The target is a YdhG-like domain-containing protein from Sinomonas, and the sequence shown may be only one domain of it. The binder is a minibinder of 79 residues that folds into four helices. Both the structures and the outcomes below are computed: each result is a forecast of how binding shifts, not a measurement of it.

Target sequence: MGSIEYGLGFTLDAIDDVELRQVQGAVLERLLDGKPMWLAAGQEGKGLTLFLNPSSQLVFKYSSAPIPDVDQRRVDVYRALIAKFGGIFINHGVVPDEDAMVDAVSEDLGTGGRAGDEGR

Starting design: MKEIIDLLREMFEGDESTRPAYLEEFKRMLKALPPDRYKDVLRAFFRIYRNSKNTPEADSVFIDVMAILLEVMKEARRQ

Predicted structure:
Amino acid sequence: MGSIEYGLGFTLDAIDDVELRQVQGAVLERLLDGKPMWLAAGQEGKGLTLFLNPSSQLVFKYSSAPIPDVDQRRVDVYRALIAKFGGIFINHGVVPDEDAMVDAVSEDLGTGGRAGDEGR
Amino acid sequence: MKEIIDLLREMFEGDESTRPAYLEEFKRMLKALPPDRYKDVLRAFFRIYRNSKNTPEADSVFIDVMAILLEVMKEARRQ
């Protein structure tokens, strides 16, 4: 299991190494583009949300070497979620408000559909 | 609609060996739905995920299903 260290004393543990590799790719891409994001996670049966920005001190730690390969399709999903929601969910960090999540996804993808025929 | 929701439940309860076939079937069923039903599918999907086991496998299913949803919804807008 891998982890993300955040700042000077917080560690988000129990992340699958394969998943962590993909999360790292998407998070780094976002932060290197100079934009903030959030990361919602479940840990020990509790939810938490981290606010990440380009100045955040992050360490992506893997449980073994070599680290997993990039699965570009999965990285692309994380990138799309960051673009649409401003963040991502890991370890069952899904925000309880399903309707807000549905609206955010539908509004971005259905921009033409709300105003015209393209959403048909 | 019941069929596609049942398929989503099966994916979260199944193992990795069955996932590729279920994902292909999910994509096929989703494309057959009118686009105005996509919100209902999304709502059911998020609810099923929230109620699933807190495991790396369930999170992997979530991402794989989300990938298909985003792909199909994007294609539907372009047609």

The starting design had no placement on the target that the model could commit to. Its contacts therefore can't be described, and it is unclear how it sits. It was the first current lead, the design against which the next change was judged.

## Trial 1: positions 50 and 73

Lysine in place of Arg50, on the binder's third helix, was combined with leucine in place of Met73, on its fourth. With no reliable placement, neither old residue had contacts to report.

The pair was predicted to be beneficial, and both changes were carried forward. In the new model, the binder's Leu73 packed against the target's Val105 and Leu109, while Lys50 made only light contact with the target's His92 and Glu98. A greasy leucine plausibly suits that hydrophobic patch, but nothing here separates the two changes.

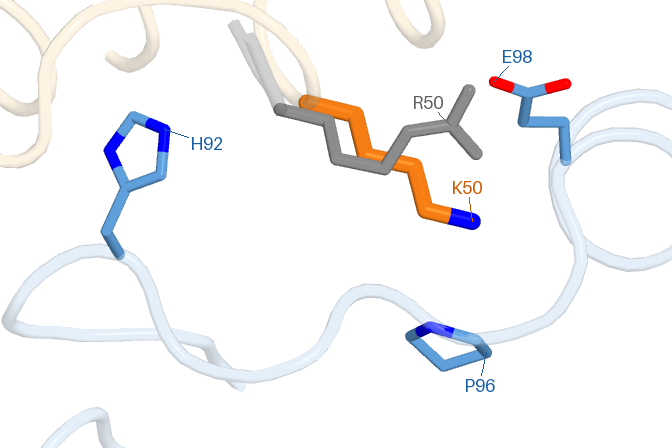
Lysine (orange) in place of the binder's Arg50 (gray), with the target's His92, Pro96 and Glu98 in blue. Only one of the repeated predictions is pictured each time, with dashes for its possible hydrogen bonds; a bond that most other predictions lack is treated as absent in the text.

## Trial 2: positions 54 and 74

Proline replaced Asn54, in the loop between the binder's third and fourth helices, and glutamate replaced Lys74 on the fourth. Asn54 had packed against the target's His92; Lys74 had touched nothing steadily.

Predicted affinity was higher, and the pair joined the current lead. Yet Pro54 rested on the same His92, and Glu74 was as free of the target as Lys74 had been. The one new contact was the binder's Met66 against the target's Val105. These contacts hardly explain the gain.

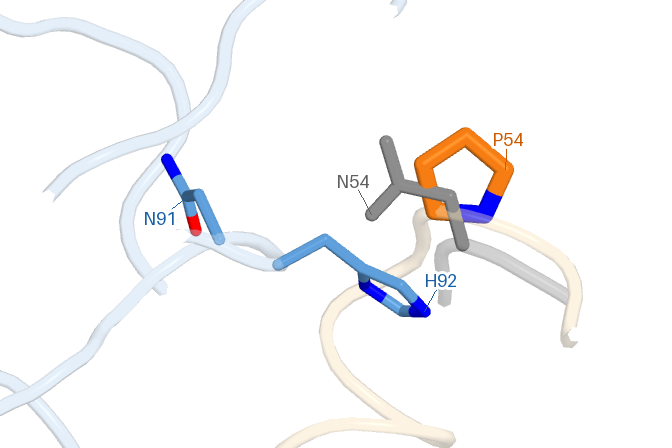
Proline in place of the binder's Asn54, with the target's Asn91 and His92.

## Trial 3: positions 49 and 66

Threonine took the place of Tyr49 on the third helix, and phenylalanine the place of Met66 on the fourth. Tyr49 had packed on the target's His92 and Val94, and both its backbone and its side chain had hydrogen-bonded to His92. Met66 had sat against the target's Val77, Leu81 and Val105.

The changes were expected to reduce affinity, so the lead stood. Phe66 kept all three of its predecessor's contacts, but Thr49 had little more than a light touch on His92. The loss of a large aromatic side chain at 49 may be the reason, though the trial didn't isolate it.

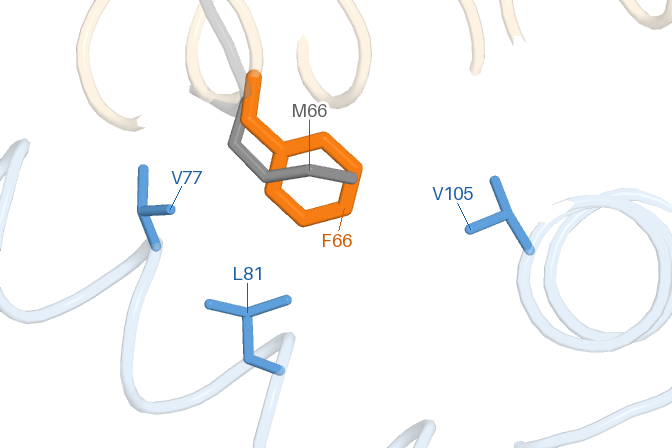
Phenylalanine in place of the binder's Met66, with the target's Val77, Leu81 and Val105.

## Trial 4: position 67

Leucine was placed at Ala67 on the binder's fourth helix. The small alanine had only grazed the target's Arg73 and Val77.

This single change was predicted to destabilize the complex severely, and it was dropped. The model no longer offered a dependable placement, so there are no new contacts to read. Size is the likely problem: leucine is much bulkier than alanine, and the space beside the target may be too tight for it.

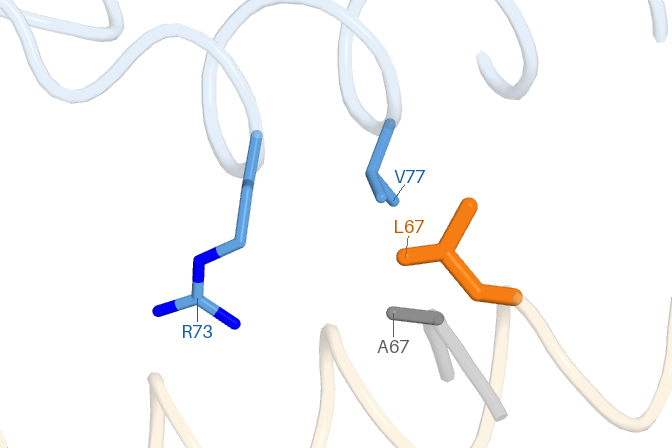
Leucine in place of the binder's Ala67, with the target's Arg73 and Val77.

## Trial 5: position 49

Tryptophan in place of Tyr49 was the only change. In the current lead, Tyr49 packed on the target's His92 and Val94, with hydrogen bonds to His92 from its backbone and its side chain.

The predicted effect was strongly positive, and tryptophan was carried forward. Trp49 packed on the target's Phe89, His92, Val95 and Met101 and kept the backbone hydrogen bond, giving up the side-chain one. Nearby, the binder's Lys50 now packed on Val95, Pro54 on Asn91 and Asp59 on Ile90, while hydrogen bonds from Lys53 and Asp59 to His92 disappeared. The larger aromatic surface probably outweighed the lost polar contacts.

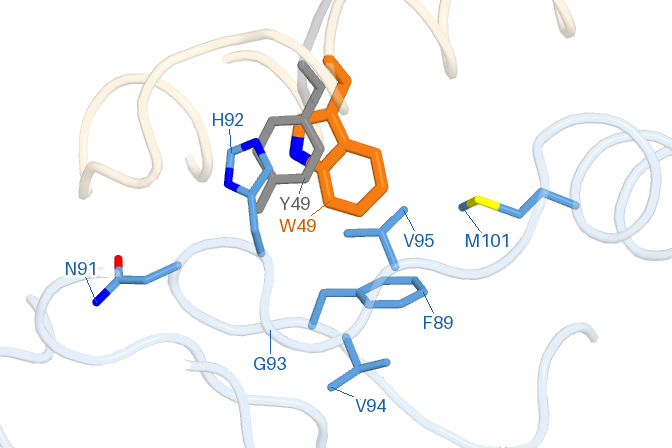
Tryptophan in place of the binder's Tyr49, with the target's Phe89, Asn91, His92, Gly93, Val94, Val95 and Met101.

## Trial 6: positions 60 and 63

Glutamate replaced Ser60 and tyrosine replaced Ile63, both on the binder's fourth helix. Ser60 had lightly met the target's Arg74; Ile63 had packed on the target's Arg74, Val77 and Tyr78.

Together they were predicted to be highly deleterious and were not kept. Tyr63 actually gained contacts, packing on Leu81 as well and hydrogen-bonding through its side chain to the backbone of Phe89. Glu60 found no steady partner. Elsewhere, Trp49 lost the target's Met101, Lys50 lost Val95 and Pro54 lost Asn91. The bulkier tyrosine may have disturbed the fit, but the two changes can't be told apart.

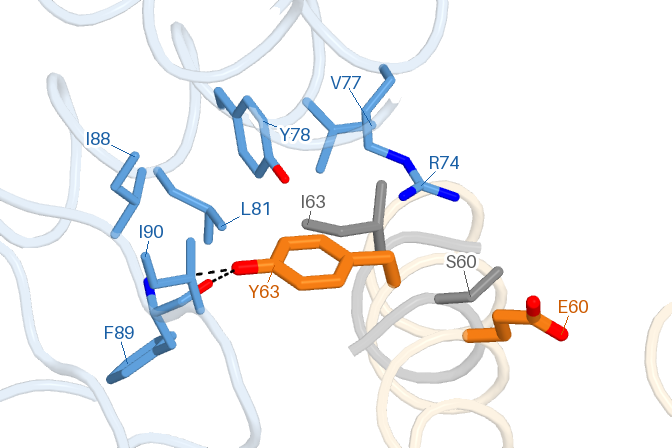
Tyrosine in place of the binder's Ile63 and glutamate in place of Ser60, with the target's Arg74, Val77, Tyr78, Leu81, Ile88, Phe89 and Ile90.

## Trial 7: positions 55 and 59

Glutamine replaced Thr55 in the loop, and glutamate replaced Asp59 at the start of the fourth helix. Thr55 had grazed the target's Asn91. Asp59 had packed on the target's Ile90, and its side chain had hydrogen-bonded to the backbone of Asn91.

Predicted affinity was much lower, and the lead was unchanged. Glu59 nonetheless made more hydrogen bonds than Asp59, reaching His92 as well as Asn91, and Gln55 lightly touched His92. Trp49 lost the target's Met101 and Pro54 lost Asn91. The local contacts don't account for so large a drop.

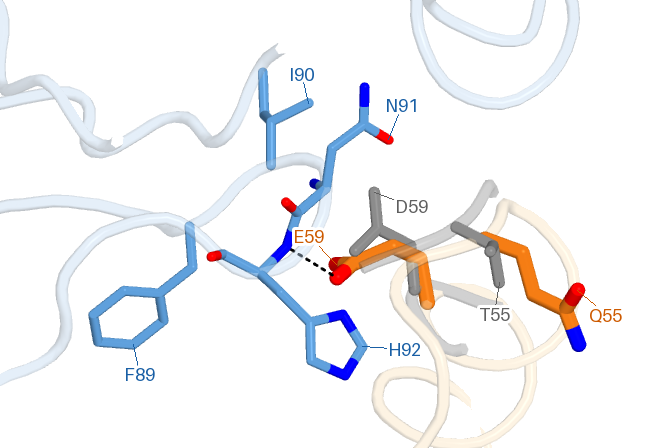
Glutamate in place of the binder's Asp59 and glutamine in place of Thr55, with the target's Phe89, Ile90, Asn91 and His92.

## Trial 8: positions 47 and 63

Lysine stood in for Arg47 on the third helix, and threonine for Ile63 on the fourth. Arg47 had packed on the target's Glu98 and formed a salt bridge with it. Ile63 had covered the target's Arg74, Val77 and Tyr78.

The complex was predicted to be greatly destabilized, and neither change was retained. Lys47 still packed on Glu98, but without the salt bridge; Thr63 lost Tyr78. Threonine is smaller and more polar than isoleucine, which may suit this greasy spot less well. The share due to each change is unknown.

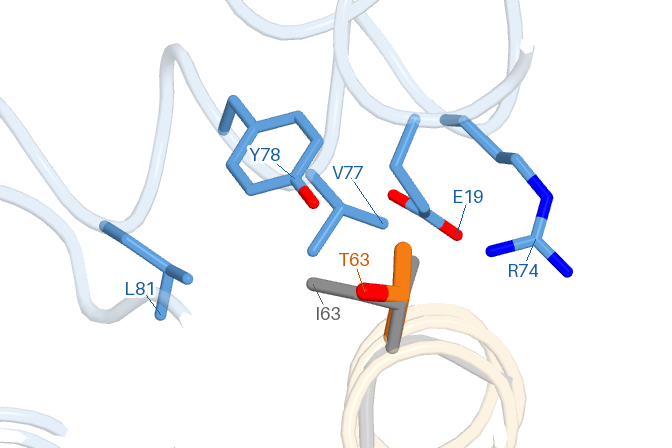
Threonine in place of the binder's Ile63, with the target's Glu19, Arg74, Val77, Tyr78 and Leu81.

## Trial 9: positions 50 and 70

Asparagine replaced Lys50 on the third helix, and alanine replaced Leu70 on the fourth. Lys50 had packed on the target's Val95 and paired its charge with Glu98; Leu70 had packed on the target's Lys84.

A large loss of affinity was predicted, and the lead stayed put. No trustworthy placement emerged, so the new contacts are unknown. Asparagine has no charge to offer Glu98, and alanine has less hydrophobic surface than leucine; either could have contributed.

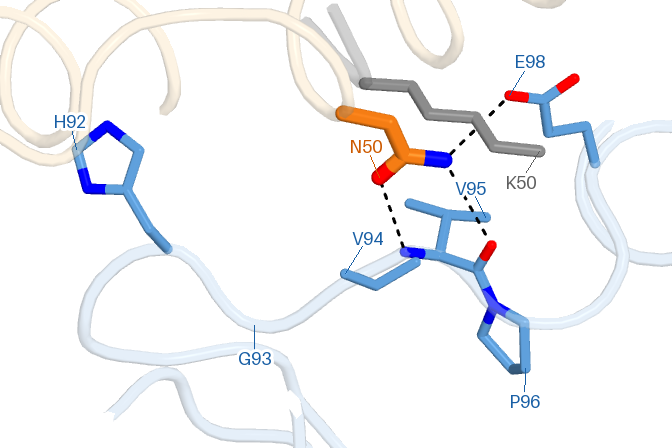
Asparagine in place of the binder's Lys50, with the target's His92, Gly93, Val94, Val95, Pro96 and Glu98.

## Trial 10: positions 52 and 54

Two loop residues changed: alanine in place of Ser52 and glutamate in place of Pro54. Ser52 had hydrogen-bonded to the target's His92, and Pro54 had packed on the target's Asn91 and His92.

The predicted effect was strongly negative, so both were discarded. Ala52 only brushed His92, and Glu54 lost Asn91. Farther off, the binder's Phe46 lost the target's Val105, Trp49 lost Met101 and Leu70 lost Lys84. Polar and packing contacts both shrank, but which change was responsible remains open.

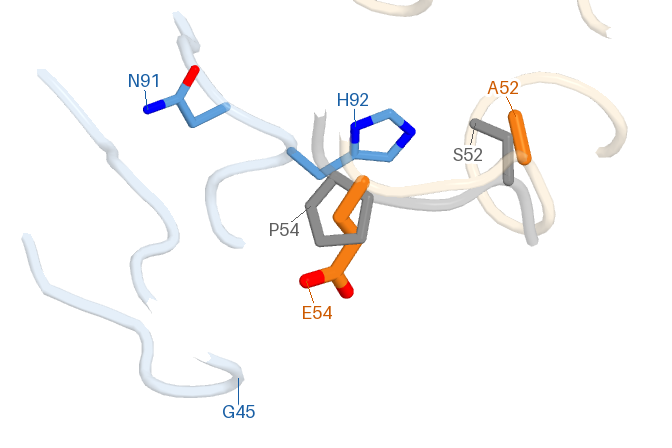
Glutamate in place of the binder's Pro54 and alanine in place of Ser52, with the target's Gly45, Asn91 and His92.

## Trial 11: positions 43, 56, 58 and 70

Four changes came together: glutamine for Arg43 on the third helix, then alanine for Pro56, glutamate for Ala58 and asparagine for Leu70 on the fourth. Arg43 had formed a salt bridge with the target's Asp99, Pro56 had packed on Met1, Ala58 had lightly met His92, and Leu70 had packed on Lys84.

The set was predicted to be severely deleterious and was left behind. Again the model gave no placement worth reading. Glutamine can't replace arginine's charge opposite Asp99, and asparagine is far more polar than leucine, but no single culprit can be named.

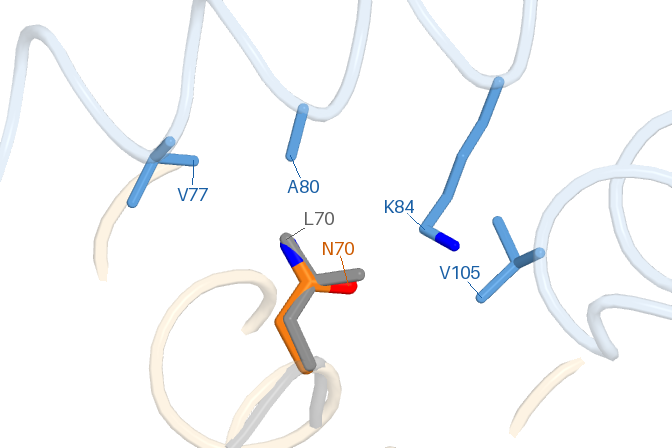
Asparagine in place of the binder's Leu70, laid onto the earlier design's pose, with the target's Val77, Ala80, Lys84 and Val105.

## Trial 12: positions 63 and 77

Phenylalanine replaced Ile63 and glutamine replaced Arg77, both on the fourth helix. Ile63 had packed on the target's Arg74, Val77 and Tyr78, whereas Arg77 had no steady contact.

Affinity was expected to fall sharply, and the lead held. The interface could not be modelled with confidence. Phenylalanine is hydrophobic like isoleucine but larger, so size may matter here, with the caveat that Arg77 changed too.

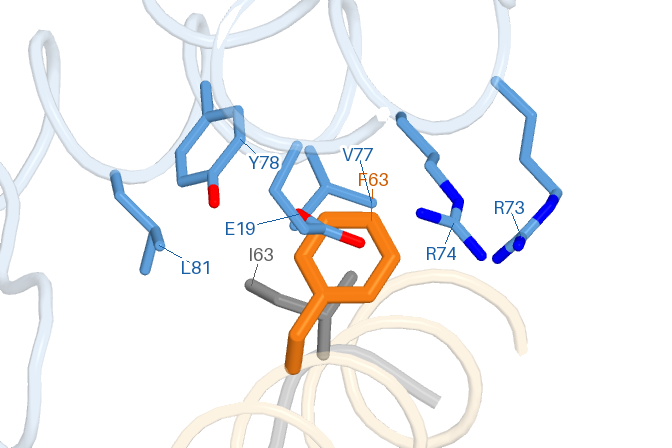
Phenylalanine in place of the binder's Ile63, with the target's Glu19, Arg73, Arg74, Val77, Tyr78 and Leu81.

## Trial 13: position 67

Valine in place of Ala67 was the sole change. The alanine made light contact with the target's Arg73 and Val77.

Valine was predicted to be deleterious, and alanine remained. Val67 packed on the target's Arg73 and Arg74, and the binder's Met66 and Leu70 gained Val77 and Leu109. In exchange, Trp49 lost Met101, Met66 lost Leu81 and Leu70 lost Lys84. Even valine's modest extra bulk may have disturbed the surrounding packing.

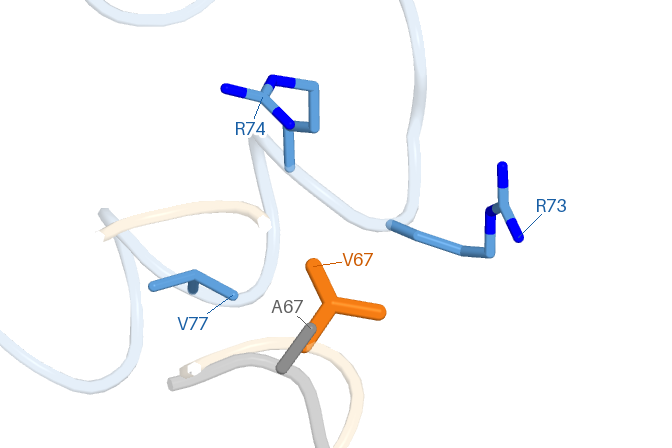
Valine in place of the binder's Ala67, with the target's Arg73, Arg74 and Val77.

## Trial 14: positions 36, 52, 59 and 69

This trial joined glutamate for Asp36 on the third helix, alanine for Ser52 in the loop, and glutamine for Asp59 and isoleucine for Leu69 on the fourth. Ser52 had hydrogen-bonded to the target's His92. Asp59 had packed on Ile90, with a side-chain hydrogen bond to the backbone of Asn91. Asp36 and Leu69 had no steady contacts.

The combination was predicted to stabilize the complex, and all four changes were carried forward. Gln59 hydrogen-bonded to the target's Tyr78 and to the backbone of Phe89 and Asn91, still packing on Ile90. Ala52 used its backbone to hydrogen-bond to His92. Ile69 lightly touched Val105, Leu73 packed there too, and Pro54 lost Asn91. Glutamine, polar but uncharged, seems well matched to its surroundings, though the credit can't be assigned to it alone.

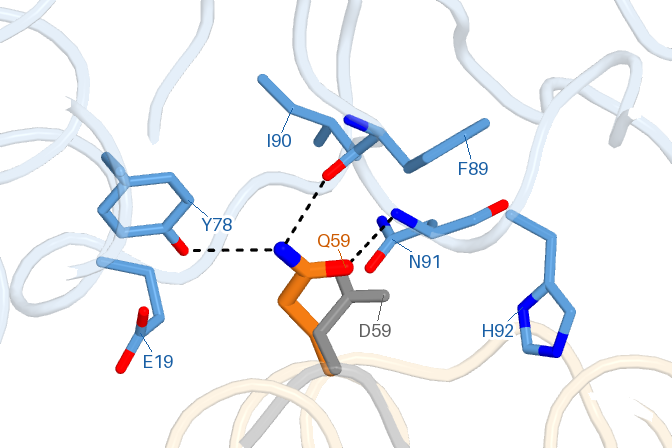
Glutamine in place of the binder's Asp59, with the target's Glu19, Tyr78, Phe89, Ile90, Asn91 and His92.

## Trial 15: position 63

Lysine in place of Ile63 was tested alone. The isoleucine packed on the target's Arg74, Val77 and Tyr78.

The complex was predicted to be strongly destabilized, and isoleucine stayed. No reliable placement was found. Lysine brings a positive charge to a largely hydrophobic site beside the target's own positive Arg74, a likely mismatch.

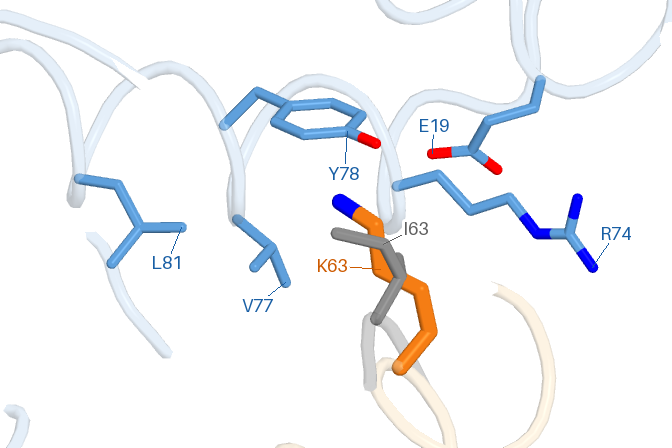
Lysine in place of the binder's Ile63, with the target's Glu19, Arg74, Val77, Tyr78 and Leu81.

## Trial 16: positions 49 and 50

Tyrosine replaced Trp49 and arginine replaced Lys50, neighbors on the third helix. Trp49 had packed on the target's Phe89, His92, Val95 and Met101, with a backbone hydrogen bond to His92. Lys50 had packed on Val95 and Glu98 and formed a salt bridge with Glu98.

Predicted affinity was lower, and neither change was adopted. Tyr49 regained a side-chain hydrogen bond to the backbone of His92 but packed on that residue alone. Arg50 kept Val95 but not the salt bridge, despite its positive charge. The smaller aromatic surface at 49 is a likely factor, with position 50 perhaps adding to it.

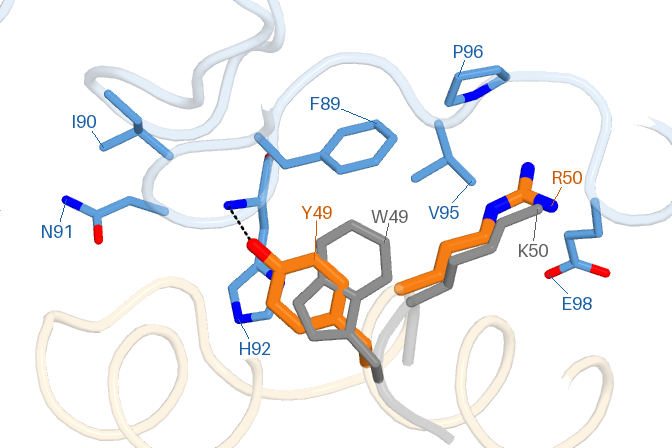
Tyrosine in place of the binder's Trp49 and arginine in place of Lys50, with the target's Phe89, Ile90, Asn91, His92, Val95, Pro96 and Glu98.

## The best design

The lead set in trial 14 was the overall best, with a predicted affinity far above the starting design's and a confidently modelled interface.

Final design: MKEIIDLLREMFEGDESTRPAYLEEFKRMLKALPPERYKDVLRAFFRIWKNAKPTPEAQSVFIDVMAIILEVLEEARRQ

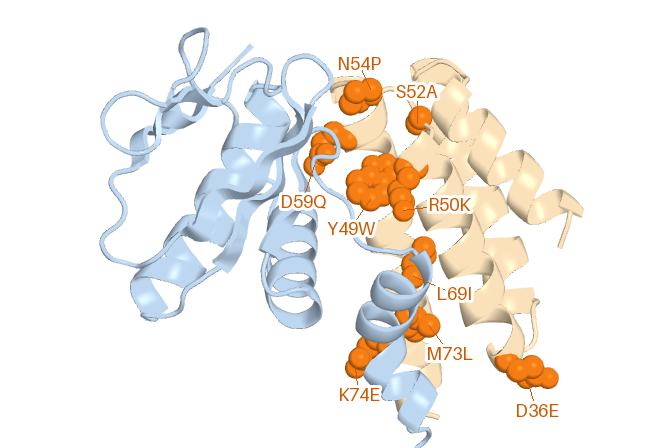
The whole final complex, with the target in pale blue, the binder in pale orange and the side chains that differ from the start as orange spheres.

## What this target wants from a binder

The predictions favor a binder that lays two helices, here its third and fourth, over a hydrophobic surface with charged edges. The clearest lesson is at binder position 49, where tryptophan alone brought a large predicted gain over tyrosine by covering the target's Phe89, His92, Val95 and Met101. Threonine and a return to tyrosine both fared worse, though each had company.

Position 63 favors isoleucine against the target's Arg74, Val77 and Tyr78. Lysine failed there on its own; tyrosine, threonine and phenylalanine failed alongside other changes. Position 67 favors alanine, since valine and leucine each did worse alone. Around these, Phe46, Met66, Leu70 and Leu73 supply hydrophobic cover for target residues such as Val77, Leu81, Val102 and Val105. Trials that trimmed Leu70 or made it polar did badly, but never in isolation.

Charge should be matched at the edges. The binder's Arg43, Arg47 and Lys50 face the target's acidic Asp99 and Glu98, while its Asp64 and Glu71 pair with the target's Arg74 and Arg73. The acidic pair was never varied, and the basic residues were changed only in company, so their individual worth is unproven.

Near the target's His92, proline at 54 and glutamine at 59 belong to the best design, as does alanine at 52, which also appeared in a failed pair. What the predictions advise against is extra bulk at 67, a positive charge at 63 and, more tentatively, anything smaller than tryptophan at 49.